# Designing a minibinder against NrdR

The target is NrdR, a transcriptional repressor from Gammaproteobacteria. The site is a largely helical surface toward its C-terminus, bordered by loops. All structures and outcomes here are computed, and only experiments could confirm them.

Target sequence: MYCPFCHAEETKVVDSRLVADGAQVRRRRECLECHERFTTFETAELIMPLIIKRDGRREPFHIDNLRSGMLRALEKRPVSVDDLEKAIISITEEIRRRGEREIDSQVVGELVMKELFRLDHVAYVRFASVYKRFKDVSDFRQTIDQMKNEDKEKS

Starting binder: NENEETLALLDEVEEDRQDQLADLEELIEAGEADEEDEALARFYARMIGITRRLKAQIRAEMQ

This is the structural model for those sequences.
Amino acid sequence: MYCPFCHAEETKVVDSRLVADGAQVRRRRECLECHERFTTFETAELIMPLIIKRDGRREPFHIDNLRSGMLRALEKRPVSVDDLEKAIISITEEIRRRGEREIDSQVVGELVMKELFRLDHVAYVRFASVYKRFKDVSDFRQTIDQMKNEDKEKS
Amino acid sequence: NENEETLALLDEVEEDRQDQLADLEELIEAGEADEEDEALARFYARMIGITRRLKAQIRAEMQ
């Protein structure tokens, strides 16, 4: 792997550890020329479906987009990074398990809302307000009613 | 009860949006806000109003 600082062609691994419940390998690397140290992560690349956007365009599923959206919803909320990453894994596994070549972005949004409901109800409302494009009290009431129904089913 | 839990959640949602709006208002006063920041501030202000109206509706239903 090339050094990101001086572009020397060789770096050496000085430490490797399993992280994210064994889903990633974290490596500490050192450049053989400039001696700068940096960290890399190795993750399995799985075949994921195309996402059908609201305008009809298709784009590849990117886990980083999912992570960014959930981070915005959970900003300043009392939810650990570990719980966030577990939720991202759960969503990604569900998408892969469906075995579909293409999925509607609405499906991804619903999976995200399901995980946020479990993690933090304020984050759920944050995400829902943008995702469902709340315009008035009625839209917000509908979301609250949906949350009440999910609580009743779990009881 | 369920309505009391809902009102507590809505109080927290309102406070959360107020904090986000206050941050944007500081940027606007400093002249550092762009058009996206101003649009987001209007969105948060609208969401605060909607949240307050929903709380009022729920309180009326409890009486």

The 63-residue binder meets the target with two helices. All mutations are in the binder, and residues numbered 75 or above belong to the target. Each variant is made from the current lead, initially the starting design, and compared with it.

## The helix faces and their charged edges

Problem 1. What follows from mutating Glu12 to Lys and Glu61 to Asp?

Solution. The variant ranks lower and has no reliable modelled placement. Glu12 in helix 1 forms a salt bridge with target Arg77, and Glu61 in helix 2 with Arg141. Charge reversal at the first or shorter reach at the second may be responsible.

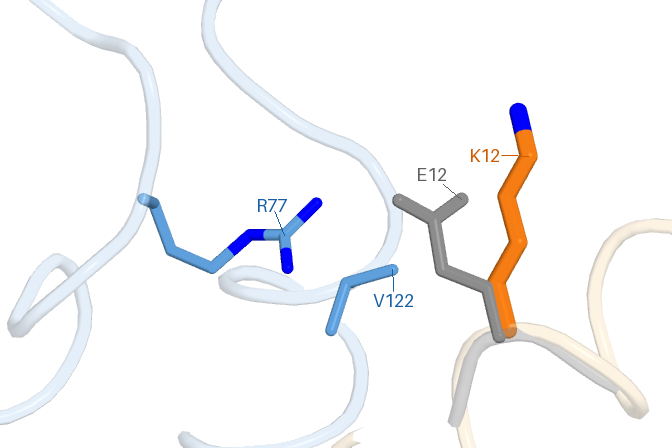
Glu12 to Lys beside Arg77 and Val122, with the old side chain gray, the new one orange and target residues blue. The close-ups each come from a single predicted structure, whose polar contacts are dashed; the discussion ignores those that don't recur across predictions.

Problem 2. How do Leu9 to Phe and Arg53 to Glu fare?

Solution. The calculation favors them, and this becomes the current lead. Leu9 lies against target His121, Val122 and Met147. The phenyl ring also reaches Val125 and Ile144, plausibly filling this hydrophobic patch better. Position 53 touches Val137 before and after, though its charge reversal could contribute.

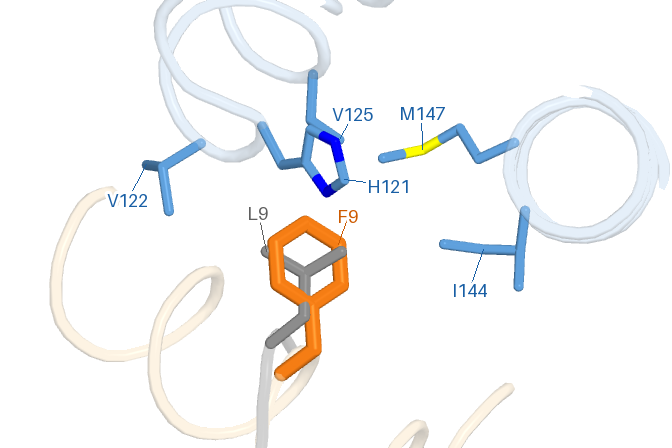
Leu9 to Phe among His121, Val122, Val125, Ile144 and Met147.

Problem 3. What about Glu53 to Asn with Leu54 to Phe?

Solution. The pair is predicted to be harmless but no improvement, so the lead stays. Phe54 adds target Ile144 to leucine's contacts with Val137, Phe140 and Arg141. However, binder Leu10 loses Ile144 and Asn53 only grazes Val137, so gains and losses may cancel.

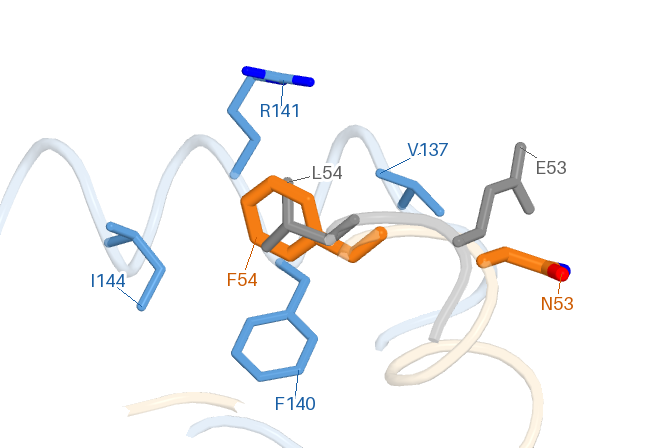
Leu54 to Phe and Glu53 to Asn near Val137, Phe140, Arg141 and Ile144.

Problem 4. What happens with Phe9 to Leu and Ile50 to Met?

Solution. This variant ranks lower. Leu9 retains only target His121 and Met147, while Met50 leaves Phe140 and leans toward the loop at Phe134 and Lys135. Both shifts may loosen the hydrophobic center.

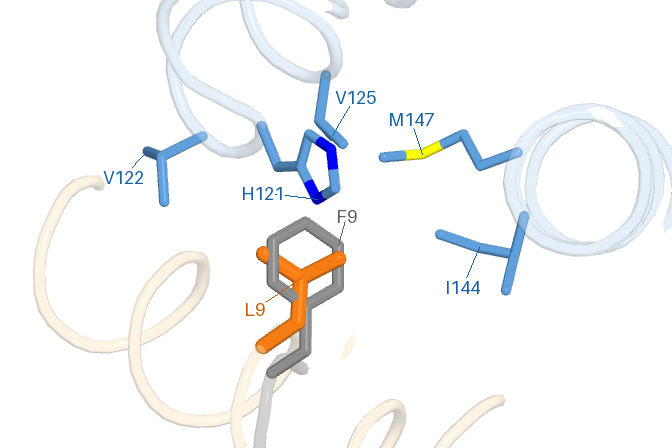
Phe9 to Leu among His121, Val122, Val125, Ile144 and Met147.

Problem 5. How does the binder respond to Glu12 to Tyr and Gln57 to Asp?

Solution. The result is computed to be very unfavorable, with no dependable docking. In the lead, Glu12 pairs with target Arg77 and Gln57 hydrogen-bonds to Arg141. Tyrosine may be too bulky, or aspartate too short despite its complementary charge.

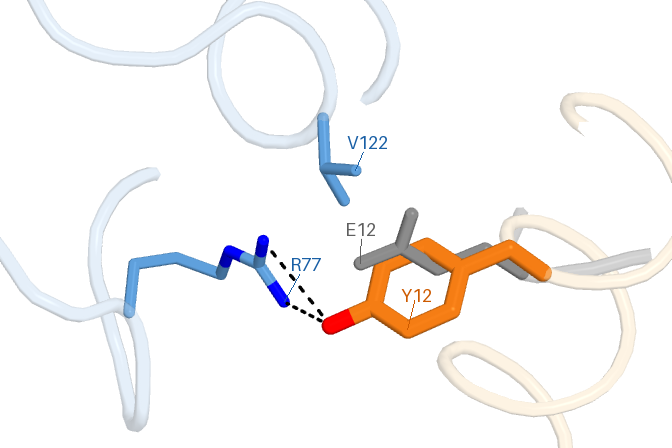
Glu12 to Tyr beside Arg77 and Val122.

## The Lys135 loop and the start of helix 1

Problem 6. What do Asp19 to Ser and Ile50 to Tyr do?

Solution. They are predicted to be helpful and are carried forward. Ile50 rests against target Asp136, Val137 and Phe140. Tyrosine gives up Phe140 but lies along Lys135 and hydrogen-bonds to its backbone, suiting a loop with exposed polar groups. Position 19 makes no lasting contact either way, so Tyr50 is the likelier cause.

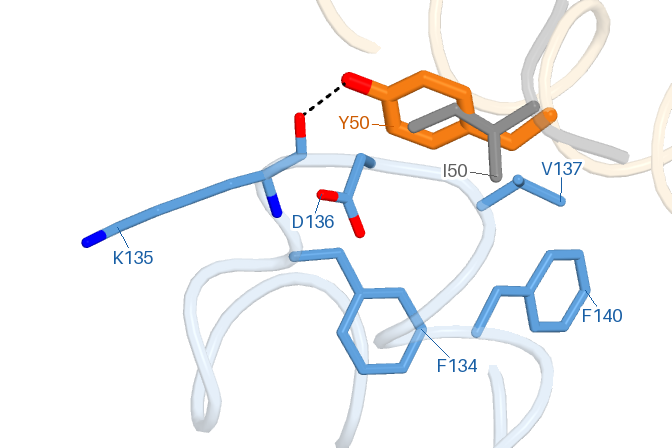
Ile50 to Tyr beside Phe134, Lys135, Asp136, Val137 and Phe140.

Problem 7. How do Glu2 to Lys and Phe9 to Tyr compare with the current lead?

Solution. They rank far lower. Tyr9 gains a hydrogen bond to the backbone of target His121 but loses Val122. Position 2 and binder Thr6 both lose Lys148. Repulsion between lysines, or a hydroxyl in a greasy patch, could explain the drop.

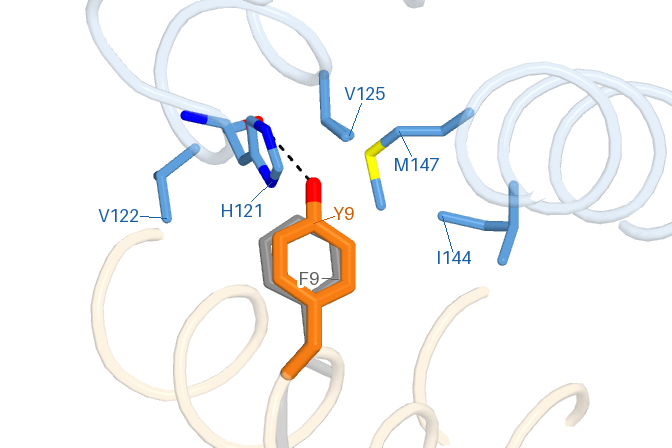
Phe9 to Tyr among His121, Val122, Val125, Ile144 and Met147.

Problem 8. What is the effect of Gln20 to Tyr and Tyr50 to Gln?

Solution. The calculation strongly disfavors the pair. Position 20 goes from brushing target Arg126 to hydrogen-bonding with Glu75. Gln50 keeps Asp136 and Val137 but loses Lys135 and its backbone bond, a loss the new peripheral contacts apparently cannot offset.

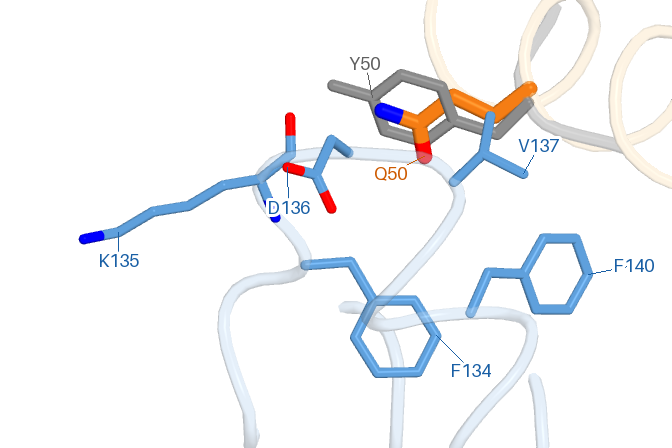
Tyr50 to Gln beside Phe134, Lys135, Asp136, Val137 and Phe140.

Problem 9. What comes of Tyr50 to Val and Gln57 to Tyr?

Solution. They are predicted to be very harmful, leaving the binder's position uncertain. Valine cannot supply tyrosine's side-chain hydrogen bond to target Lys135, and a rigid ring may not reproduce glutamine's bond to Arg141.

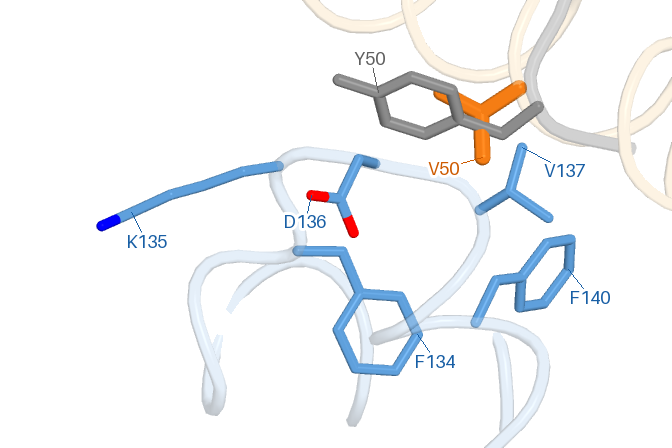
Tyr50 to Val beside Phe134, Lys135, Asp136, Val137 and Phe140.

Problem 10. Where do Glu2 to Tyr and Phe9 to Ser place the design?

Solution. It ranks far lower, without a trustworthy model of the complex. Small, polar serine probably leaves the target patch around Val122 and Met147 uncovered, while tyrosine removes a negative charge near Lys148.

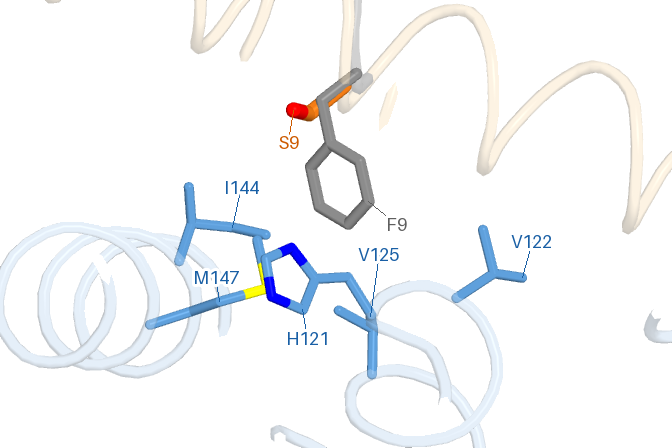
Phe9 to Ser among His121, Val122, Val125, Ile144 and Met147.

## Along helix 1 and across to helix 2

Problem 11. What results from Phe9 to Leu with Arg17 to His?

Solution. The combination is computed to be unfavorable. His17 stays against target Arg126 but lacks arginine's hydrogen bond to Ser129. Leu9 again loses Val122, Val125 and Ile144, and that repeated loss suggests the ring matters.

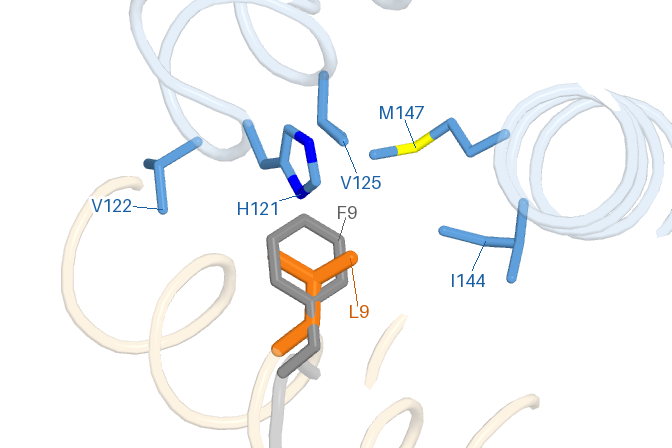
Phe9 to Leu among His121, Val122, Val125, Ile144 and Met147.

Problem 12. How do Thr6 to Gln and Thr51 to Val perform?

Solution. They are strongly disfavored by the calculation. Thr6 touches and hydrogen-bonds to target Lys148, whereas the longer glutamine meets Ile144. Val51 keeps threonine's contact with Phe140, but binder Leu10 loses that ring, hinting that helix 1 sits differently.

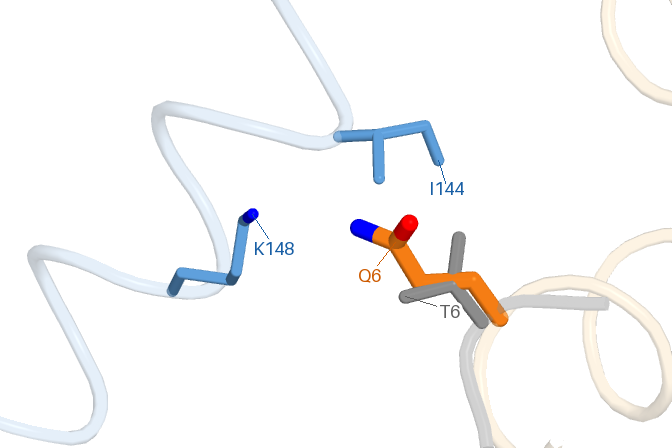
Thr6 to Gln near Ile144 and Lys148.

Problem 13. What follows from Arg17 to Leu and Gln57 to Phe?

Solution. The variant ranks far lower and finds no convincing placement. Neither new side chain can make the former hydrogen bonds, from Arg17 to target Ser129 and Gln57 to Arg141. These positions may need polar groups.

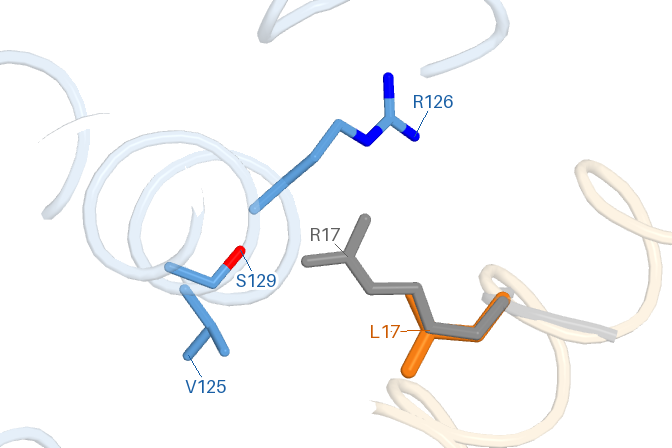
Arg17 to Leu near Val125, Arg126 and Ser129.

Problem 14. What happens with Phe9 to Met and Leu10 to Glu?

Solution. The prediction is very unfavorable, and the docking is unresolved. Flexible methionine replaces the ring, and glutamate puts a charge where leucine meets target Phe140 and Ile144. Burying that charge is probably costly.

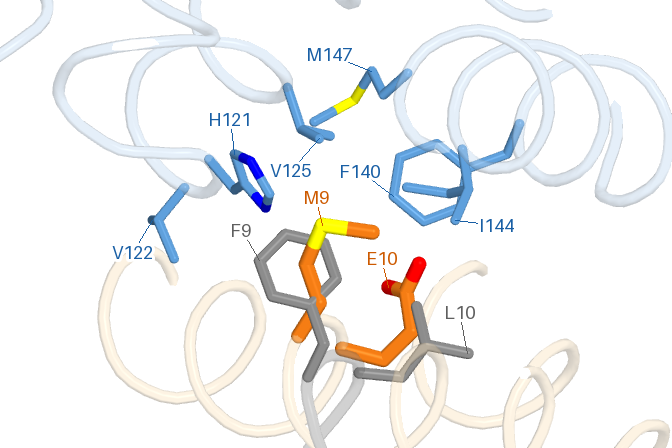
Phe9 to Met and Leu10 to Glu near His121, Val122, Val125, Phe140, Ile144 and Met147.

Problem 15. How do Arg17 to Gln and Leu54 to Val fare?

Solution. The variant ranks higher and becomes the current lead. Gln17 gives up target Arg126 and Ser129, only skimming Phe140, while Val54 keeps Arg141 but loses Val137 and Phe140. Binder Tyr50 now reaches Phe140, and Ser19 hydrogen-bonds to Lys76. Removing a positive charge near Arg126 or easing crowding may help, but the contacts do not settle it.

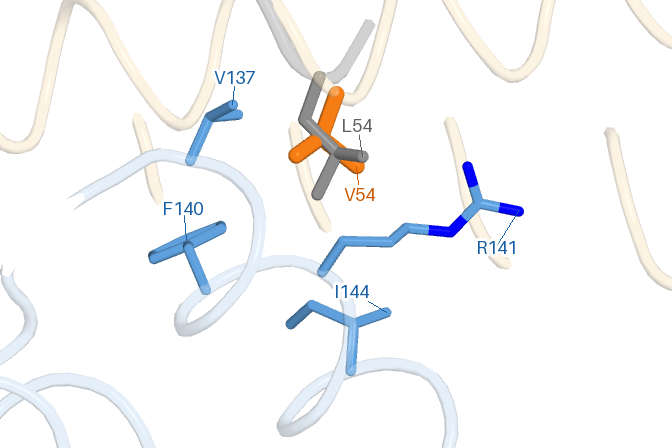
Leu54 to Val near Val137, Phe140, Arg141 and Ile144.

## The Arg126 flank and the Phe140 patch

Problem 16. What do Gln20 to Met and Leu24 to Ala change?

Solution. The ranking is essentially unchanged, and the lead stays. Met20 keeps target Arg126 and adds Lys76, while position 24 remains away from the target. Binder Met47 loses Phe134 and Tyr50 rests less on Lys135, perhaps offsetting the addition.

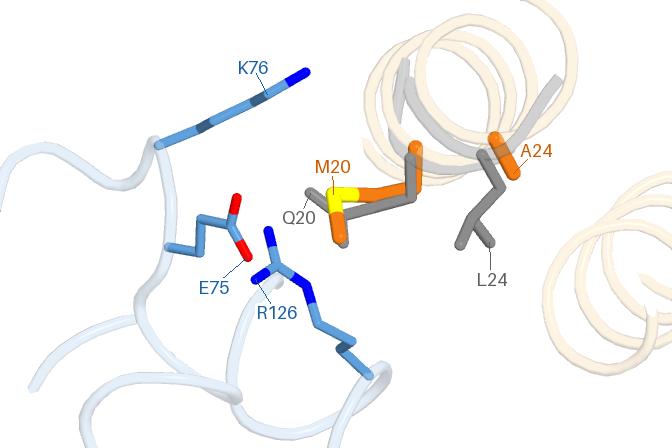
Gln20 to Met and Leu24 to Ala near Glu75, Lys76 and Arg126.

Problem 17. What is the effect of Glu12 to Gln and Tyr44 to Trp?

Solution. The calculation favors the pair, making this the current lead. Tyr44 hardly reaches target Arg126, but the broader indole lies across Arg126, Ser129 and Val130, plausibly driving the gain. Gln12 only brushes Arg77 and Val122, so the former salt bridge is dispensable here.

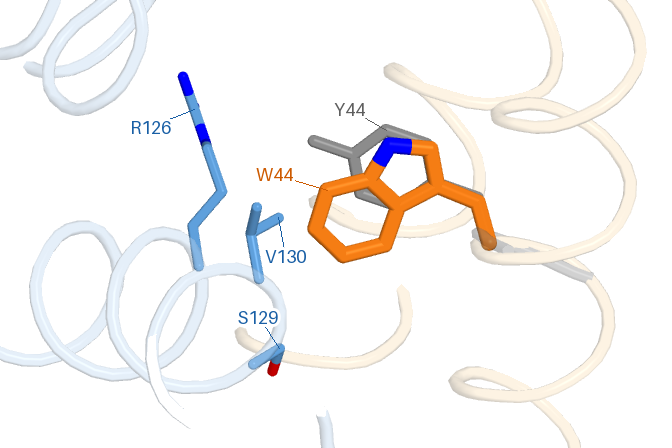
Tyr44 to Trp beside Arg126, Ser129 and Val130.

Problem 18. How does the design respond to Leu10 to Asn and Gln57 to Ser?

Solution. These are predicted to be very harmful, with no credible bound arrangement. Polar asparagine is a poor match for target Phe140 and Ile144, and serine may be too short to reach Arg141.

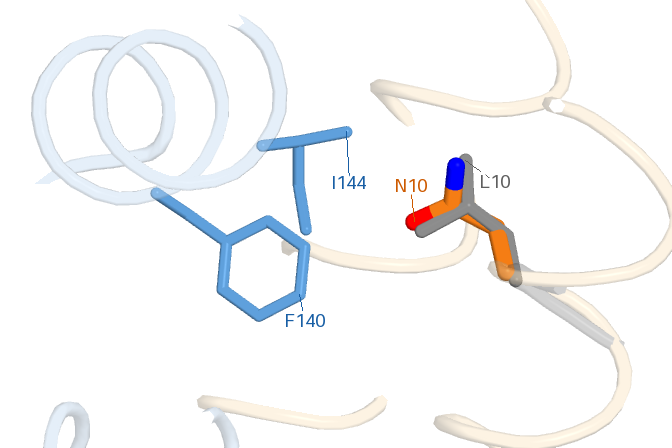
Leu10 to Asn near Phe140 and Ile144, with the variant laid onto the earlier design's pose.

Problem 19. What about Val13 to Leu and Val54 to Phe?

Solution. This variant ranks far lower. Leu13 spreads from target Val125 onto His121 and Val122, and Phe54 adds Ile144. Binder Phe9 gains Ile144 but loses Val122 and Val125, and Leu10 loses Phe140. Since Phe54 was tolerated earlier, crowding by Leu13 or the combination is the likelier explanation.

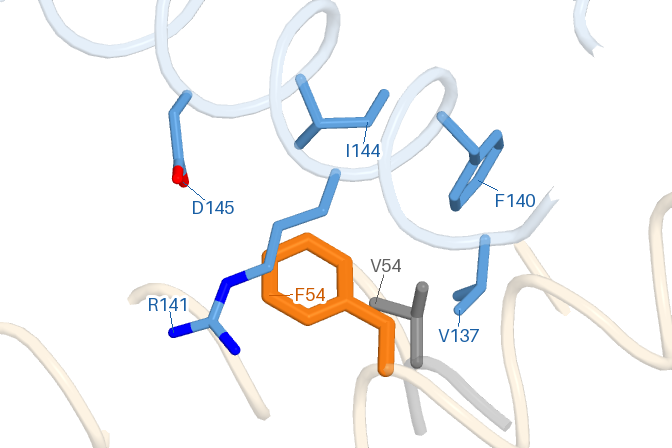
Val54 to Phe near Val137, Phe140, Arg141, Ile144 and Asp145.

## What this target wants

The best design is variant 17, which ranks far higher than the start and has a confidently predicted interface. It carries Phe9, Gln12, Gln17, Ser19, Trp44, Tyr50, Glu53 and Val54.

Final binder: NENEETLAFLDQVEEDQQSQLADLEELIEAGEADEEDEALARFWARMIGYTREVKAQIRAEMQ

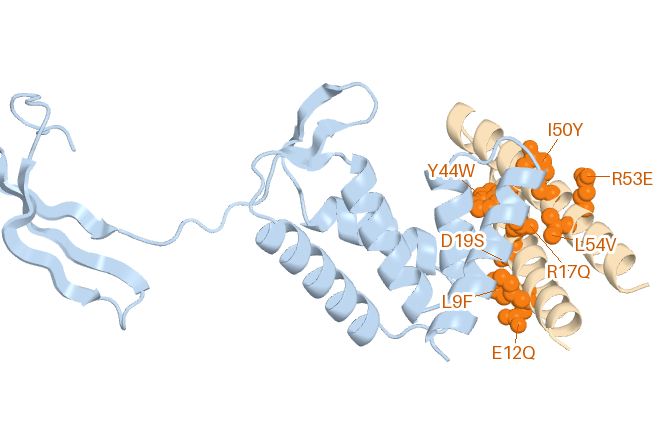
The whole final complex, with the target pale blue, the binder pale orange and side chains that differ from the start as orange spheres.

Because mutations came in pairs, individual preferences are inferences. The predictions favor a hydrophobic center on helix 1: Phe9 against target His121, Val122, Val125 and Met147, Leu10 against Phe140 and Ile144, and compact Val13 against Val125. On helix 2 they favor aromatics, with Phe43 and Trp44 over Ser129 and Val130 and Tyr50 hydrogen-bonding to the Lys135 loop. Valine suffices at 54.

Around this center, the favored design meets basic target residues with acidic or polar ones: Glu2 with Lys152, Thr6 with Lys148, Asp16 with Arg126, Ser19 and Asp23 with Lys76, and Gln57 and Glu61 with Arg141. Neutral glutamine suits 12 and 17.

The predictions argue against replacing Phe9, Tyr50 or Gln57, making position 10 polar, putting lysine at 2 or 12, and adding bulk that displaces neighboring contacts.